The target is an HPt domain-containing protein from Psychrosphaera, possibly a single domain of it: MTIAALQSIDGLDLKTGLTNCMDDEQLYKDVISMFVIQLDQDIPMVRQFYNTQDWIGLGKACHGIKGAAASVGAHIVQDASAELEKAGKENNGDVINSQFEQYIVLLESFKAQISAAI

The starting binder is a nanobody, numbered sequentially rather than by an antibody scheme: QVQLQESGGGLVMTGGSLRLSCAVSGRTLDNLAIAWFRQAPGKEREFVSGMLWSSGRTYSADSVKDRFTISRDKTKNTVYLQMNSLKPEDTAVYYCAAINFFDLGSIDDASEYAYWGQGTQVTVSS

Folding the sequences together gives this model.
């Protein structure tokens, strides 16, 4: 398998992800596969925090997603996660409510696109 | 909420072998980095060997890479450290540690690991 198919994913900066993996393509393949696993685990958890209005918990979960996204170069996910992390720390349910559905759509979209390319 | 339990330590003669086990529970292991550290009396914890659970990619300190092998059994959620050709300087408490890979900057930095076992004593007599 090659990483070339990942180049078509909007919001995924492959060069940054490779640089973070010391330009080791095999390490990057391993790491981005772990990112898919991370999203698969985290999406239900974020939904549960949202459904129970646990904004602090949601913010902590988004902090983890933000870090994982940064590692692989998924800057759109990183930025969206940072916004929800901040809103969660501030206990700002209004911001979370306004962004939650599109955030989940974004996470599911990245999970699906990466899974198809690898 | 990851729990780690080491076993397999004990007393062994110089040149002998031991296999340490680290049973991992509490969540799936797929995106964990899991590592063995050791601490001799009066010394700081020192990296021995580590692995990325899902890929099986391994890392070992230069001082042990020819003698110690880290491995895993996915059906038992267990990481092993096979220690061969043991020397008195290998005497230490051996700890299993884990962290989500995405929270890890350096696999050999004990301060970055979030979850720790209680440790198992390995004593190598001359």
């Amino acid at each position: 398998m090659t990483i070339a198919a990942l180049q078509s994913i909007d919001g995924l900066d492959l060069k940054t992800g490779l640089t973070n993996c010391m330009d080791d393509e095999q390490l990057y393949k391993d790491v981005i596969s772990m990112f898919v696993i991370q999203l698969d685990q985290d999406i239900p958890m974020v939904r549960q925090f949202y459904n129970t209005q646990d904004w602090i918990g949601l913010g902590k979960a988004c902090h983890g997603i933000k870090g994982a996204a940064a590692s692989v170069g998924a800057h759109i996910v990183q930025d969206a996660s940072a916004e929800l992390e901040k809103a969660g720390k501030e206990n700002n349910g209004d911001v979370i409510n306004s962004q939650f559905e599109q955030y989940i759509v974004l996470l599911e979209s990245f999970k699906a696109q990466i899974s198809a390319a690898i | 909420q990851v729990q780690l339990q080491e076993s397999g330590g004990g007393l062994v003669m110089t040149g002998g072998s031991l296999r340490l086990s680290c049973a991992v529970s509490g969540r799936t292991l797929d995106n964990l980095a899991i590592a063995w550290f050791r601490q001799a009396p009066g010394k700081e914890r020192e990296f021995v060997s580590g692995m990325l659970w899902s890929s099986g990619r391994t890392y070992s300190a230069d001082s042990v890479k020819d003698r110690f092998t880290i491995s895993r059994d996915k059906t038992k959620n267990t990481v092993y450290l096979q220690m061969n050709s043991l020397k008195p300087e290998d005497t230490a408490v051996y700890y299993c540690a884990a962290i989500n890979f995405f929270d890890l900057g350096s696999i050999d930095d004990a301060s970055e690991y979030a979850y720790w076992g209680q440790g198992t004593q390995v004593t190598v007599s001359s």

Every structure and binding effect described here is predicted by computation, not measured.

Round 1 applies p.Leu52Gly and p.Arg57Trp to CDR2 of the starting design, the initial reference. Leu52 grazes target Leu27 and Met34, while Arg57 rests on target Leu27 and forms a salt bridge with Asp24. The variant comes out far behind in the prediction and cannot be placed reliably. Losing both a charge pair and a hydrophobic side chain may be responsible.

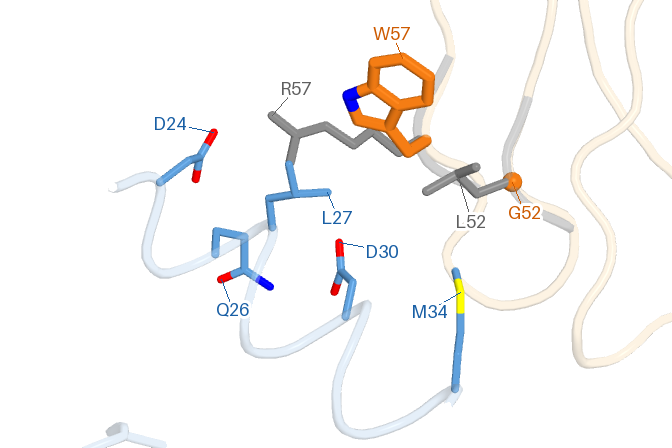
Edits p.Arg57Trp and p.Leu52Gly are overlaid on the reference pose, with old side chains gray, new ones orange, and target Asp24, Leu27 and Met34 blue. Dashes in these pictures mark polar contacts in a single prediction; the description keeps to bonds found in a majority of the models.

Round 2 combines p.Asn31Gly in CDR1 with p.Arg57Gly. Asn31 contacts target Met34 and hydrogen-bonds to Gln38; Arg57 pairs with target Asp24. The prediction puts this design behind. Gly31 holds no steady contact, and Gly57 only brushes target Asp30. The binder shifts, gaining contacts with target Met22 and Leu27 that apparently cannot replace the lost polar interactions.

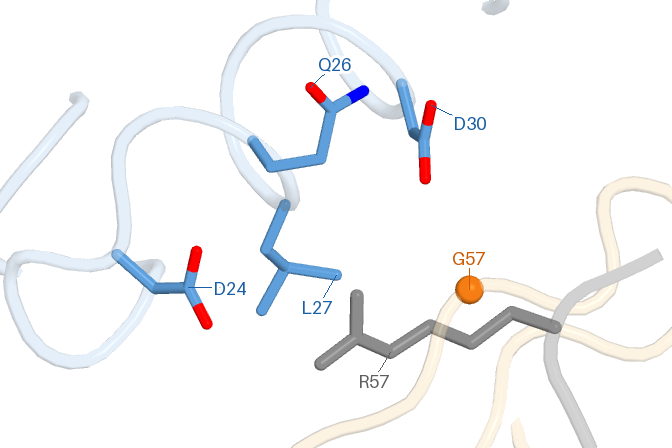
Edit p.Arg57Gly is shown with target Asp24, Gln26, Leu27 and Asp30.

Round 3 makes p.Asn31Gly, p.Ser54Leu, p.Ser55Thr and p.Asn100Asp across all three CDRs. Both asparagines hydrogen-bond to target Gln38, Ser54 skims target Met34, and Ser55 meets target Asp30. The result falls far behind, with no dependable pose. Changing both partners of Gln38 is one possible cause.

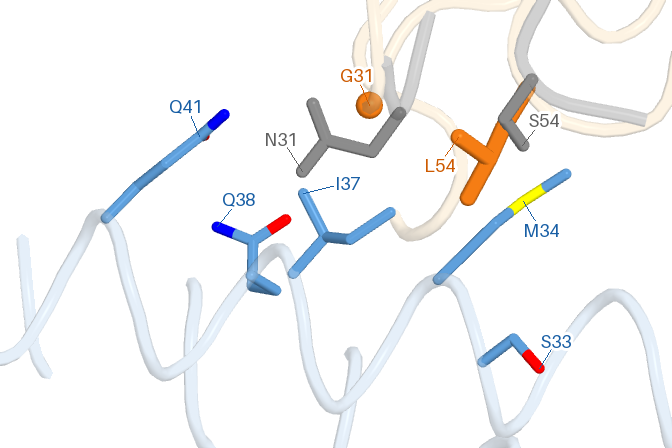
Edits p.Asn31Gly and p.Ser54Leu are overlaid on the reference pose beside target Met34, Ile37 and Gln38.

Round 4 tests p.Thr28Ile and p.Phe102Trp. Thr28 in CDR1 scarcely reaches target Gln41, whereas Phe102 in CDR3 lies against target Val31, Met34, Phe35, Gln38, Ala68 and Ser71. This pair lands far behind in the prediction. Its placement is uncertain, perhaps because tryptophan is too bulky for this largely hydrophobic helical surface.

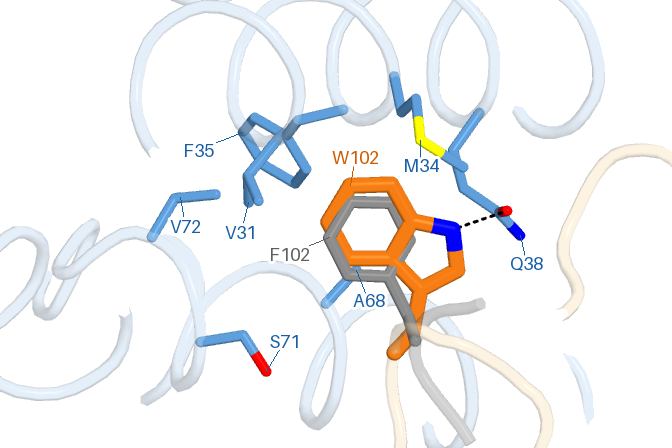
Edit p.Phe102Trp is shown with target Val31, Met34, Phe35 and Ala68.

Round 5 introduces p.Arg57Tyr and p.Phe102Ala, replacing the salt bridge to target Asp24 and the ring on that helical surface. The variant comes out ahead and becomes the reference. In a shifted pose, Tyr57 hydrogen-bonds to target Asp24 and lies along Gln26 and Leu27, while Ala102 forms a backbone hydrogen bond with target Ala68. Binder Leu52 also settles against target Leu27 and Asp30. Tyrosine plausibly suits its mixed site by offering both a ring and a hydroxyl, though neither edit is tested alone.

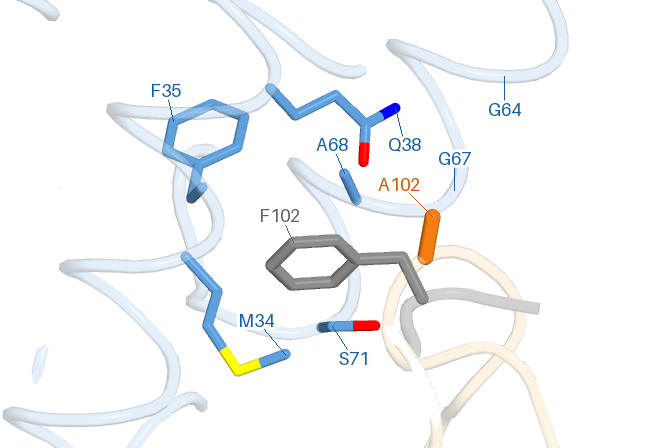
Edit p.Phe102Ala is shown with target Met34, Phe35, Gln38 and Ala68.

Round 6 brings p.Ser55Gly, p.Tyr57Phe, p.Leu104Phe and p.Gly105Val. Ser55 and Tyr57 hydrogen-bond to target Asp30 and Asp24, respectively. In CDR3, the Leu104 backbone bonds to target Ser71, and Gly105 grazes target Asn20. The design trails far behind and has no credible pose. Removing the hydroxyls that face the target aspartates may contribute.

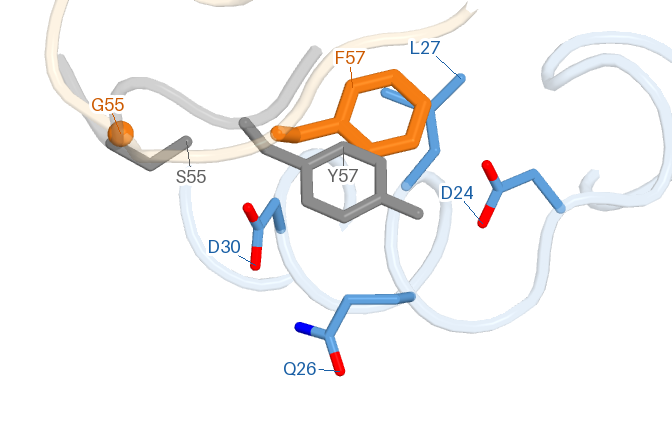
Edits p.Tyr57Phe and p.Ser55Gly are overlaid on the reference pose beside target Asp24 and Asp30.

Round 7 pairs p.Tyr57Arg with p.Leu104Gly, changing residues that hydrogen-bond to target Asp24 and Ser71. It comes out behind in the prediction. Arg57 now forms its salt bridge with target Asp30 rather than Asp24, and Gly104 only skims target Gly67 and Ser71. Binder Ala102 also loses its backbone bond to target Ala68, so the new charge pair may not cover the lost hydrogen bonds.

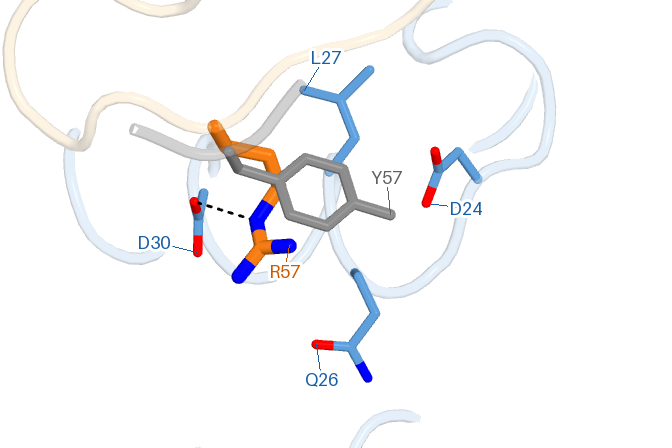
Edit p.Tyr57Arg is shown with target Asp24, Gln26, Leu27 and Asp30.

Round 8 applies p.Asp30Ser, p.Ser54Pro, p.Ala102Asp and p.Ser106Thr. Binder Asp30 and Ser54 lightly touch target Met34, Ala102 bonds to target Ala68, and Ser106 brushes target Asn20. The prediction places the variant far behind. Asp102 keeps the backbone bond and adds a hydrogen bond to target Gln38, while Pro54 and Thr106 meet target Met34 and Asn20. These gains do not explain the result; placing a charge beside a hydrophobic patch may be costly.

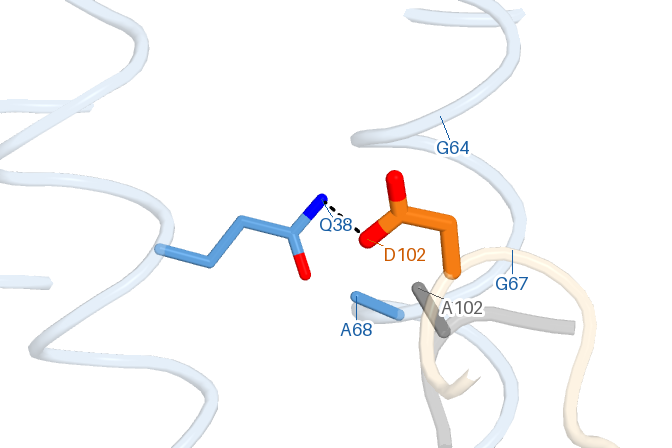
Edit p.Ala102Asp is shown with target Gln38, Gly64, Gly67 and Ala68.

Round 9 makes p.Ser55Thr and p.Tyr59Trp in CDR2. Ser55 hydrogen-bonds to target Asp30, and Tyr59 spans target Met22 and Leu27. This design finishes far behind. Thr55 preserves the bond, but Trp59 retains only the Leu27 contact, and binder Leu52 and Phe101 lose target Val31 and Gln38, respectively. The larger side chains may unsettle the surrounding packing.

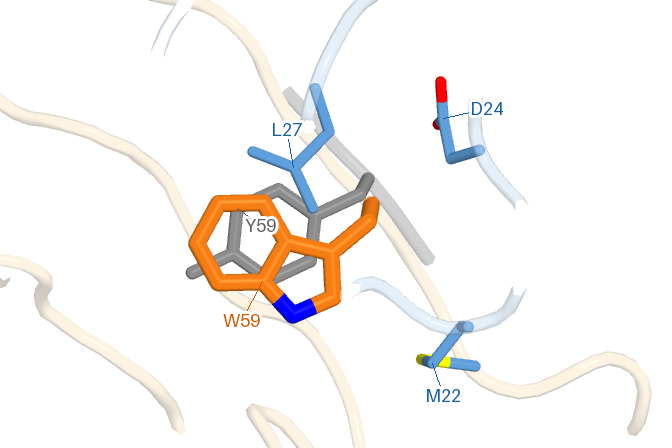
Edit p.Tyr59Trp is shown with target Met22, Asp24 and Leu27.

Round 10 joins p.Tyr59Trp to p.Ile107Glu. Both old residues contact target Met22 and Leu27; Ile107 in CDR3 also touches target Cys21 and shares a backbone hydrogen bond with Asn20. The variant drops far behind in the prediction, without a trustworthy pose. Glutamate is probably ill suited to these nonpolar neighbours, although tryptophan may share the blame.

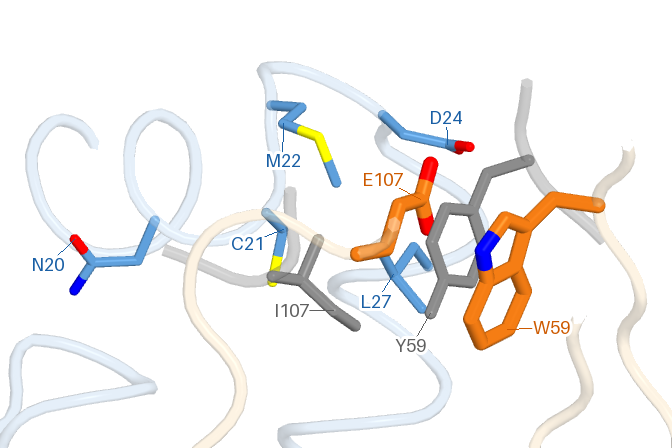
Edits p.Ile107Glu and p.Tyr59Trp are shown with target Asn20, Cys21, Met22 and Leu27.

Round 11 tests p.Leu52Met, p.Tyr59Leu, p.Phe101Met and p.Ser106Thr. Leu52 and Tyr59 together cover target Met22, Leu27, Asp30 and Val31. Phe101 lies against target Met34, Phe35, Gln38 and Ala68, and Ser106 grazes target Asn20. The design comes out behind by a wide margin, and no reliable complex emerges. The first three replacements are all hydrophobic, which suggests that shape matters too.

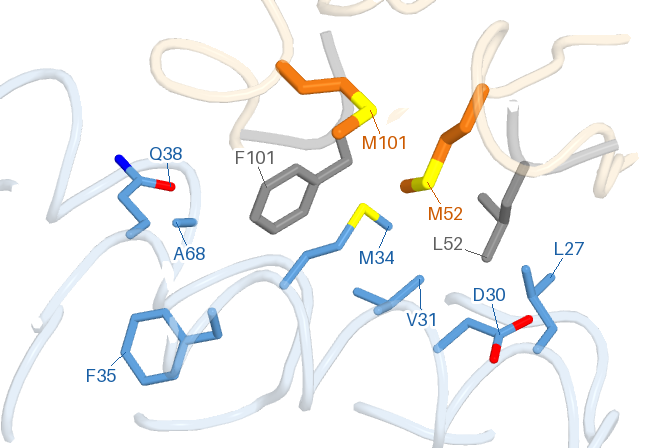
Edits p.Phe101Met and p.Leu52Met are shown with target Leu27, Val31, Met34 and Phe35.

Round 12 changes CDR3 through p.Ala102Phe, p.Leu104Gly, p.Ser106Pro and p.Ile107Tyr. Ala102, Leu104 and Ile107 make backbone hydrogen bonds to target Ala68, Ser71 and Asn20, respectively, and Ser106 skims that same asparagine. The prediction puts the variant ahead, and all four edits enter the reference. Phe102 covers target Met34, Phe35, Gln38 and Ala68, and Pro106 rests on target Asn20 and Met22. Tyr107 keeps the isoleucine's contacts and extends to target Val31, whereas Gly104 makes little contact. Binder Asn31 also regains its bond to target Gln38. Broader packing is the likely benefit, but no single edit can be credited.

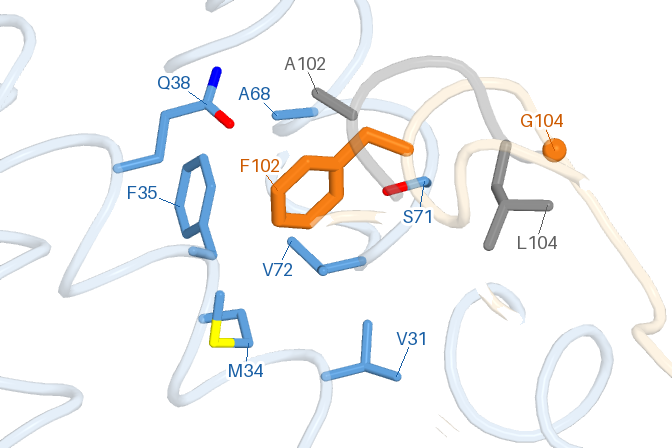
Edits p.Ala102Phe and p.Leu104Gly are shown with target Met34, Phe35, Ala68 and Ser71.

Round 13 introduces p.Phe102Val and p.Asp108Phe. Phe102 occupies the patch around target Phe35, and Asp108 touches target Met22. The pair falls far behind. Val102 reaches target Gln38 and Gly64 but not Met34, Phe35 or Ala68, while Phe108 meets target Asn20 and Met22. The added contact at that end seemingly cannot make up for the lost ring at position 102.

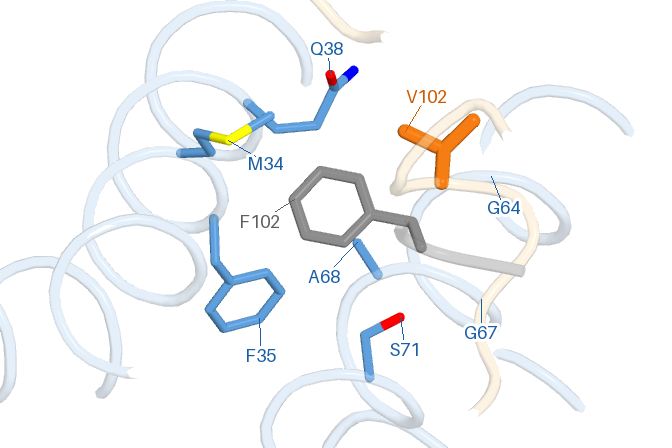
Edit p.Phe102Val is shown with target Met34, Phe35, Gln38 and Gly64.

Round 14 combines p.Leu52Gly, p.Tyr57Phe, p.Phe102Trp and p.Tyr107Ala. Leu52, Tyr57 and Tyr107 all contact target Leu27, and Phe102 sits against target Met34 and Phe35. In the prediction this design is far behind, with its pose unresolved. Thinner packing around Leu27, a missing hydroxyl for target Asp24 and an oversized ring could each contribute.

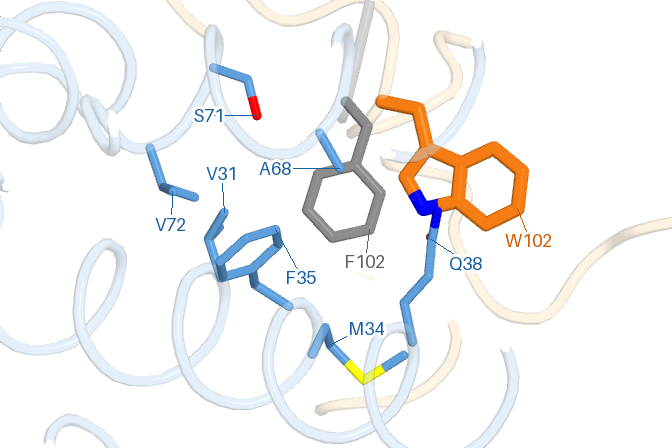
Edit p.Phe102Trp is overlaid on the reference pose beside target Met34, Phe35 and Ala68.

Round 15 applies p.Tyr57Phe and p.Phe102Met, altering the partner of target Asp24 and the ring against target Phe35. The variant comes out far behind. Phe57 contacts target Gln26, Leu27 and Asp30 but loses Asp24. Met102 keeps much of the hydrophobic contact and adds a backbone bond to target Ala68, yet it leaves target Gln38, which also loses its hydrogen bond to binder Asn31. The losses at Asp24 and Gln38 plausibly account for the decline.

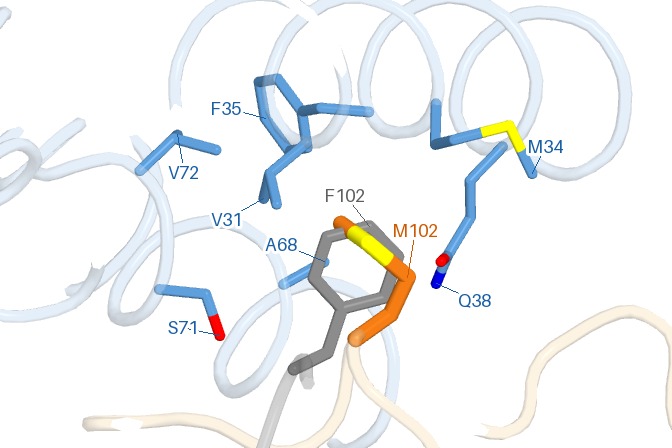
Edit p.Phe102Met is shown with target Met34, Phe35, Gln38 and Ala68.

The best design is that of round 12, which comes out far ahead of the start and has a confidently predicted interface. Its net edits are p.Arg57Tyr, p.Leu104Gly, p.Ser106Pro and p.Ile107Tyr: QVQLQESGGGLVMTGGSLRLSCAVSGRTLDNLAIAWFRQAPGKEREFVSGMLWSSGYTYSADSVKDRFTISRDKTKNTVYLQMNSLKPEDTAVYYCAAINFFDGGPYDDASEYAYWGQGTQVTVSS

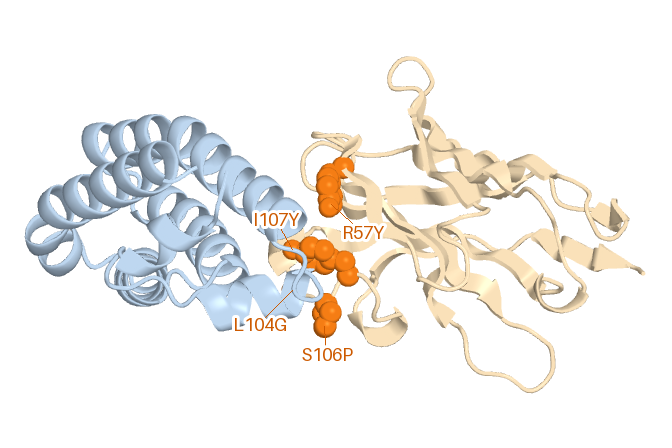
The whole final complex shows the target in pale blue, the binder in pale orange, and side chains that differ from the start as orange spheres.

The predictions favor a binder that covers the target's hydrophobic surface with well-fitting side chains and hydrogen-bonds to the polar residues beside it. In CDR3, this means phenylalanines at 101 and 102 over target Val31, Met34, Phe35 and Ala68, with Pro106 and Tyr107 along target Asn20 to Met22. In CDR2, Leu52 and Tyr59 flank target Leu27, while the hydroxyl-bearing Tyr57 and Ser55 engage target Asp24 and Asp30. Binder Asn31 supplies a polar partner for target Gln38.

The predictions disfavor designs with acidic residues at binder positions 102 or 107, tryptophan at 57, 59 or 102, glycine at 31 or 52, or phenylalanine in place of Tyr57. At 102, alanine is accommodated in a shifted pose, whereas valine and methionine appear only in designs that fall far behind. Because every round changes several residues, these preferences are inferences from combinations of edits.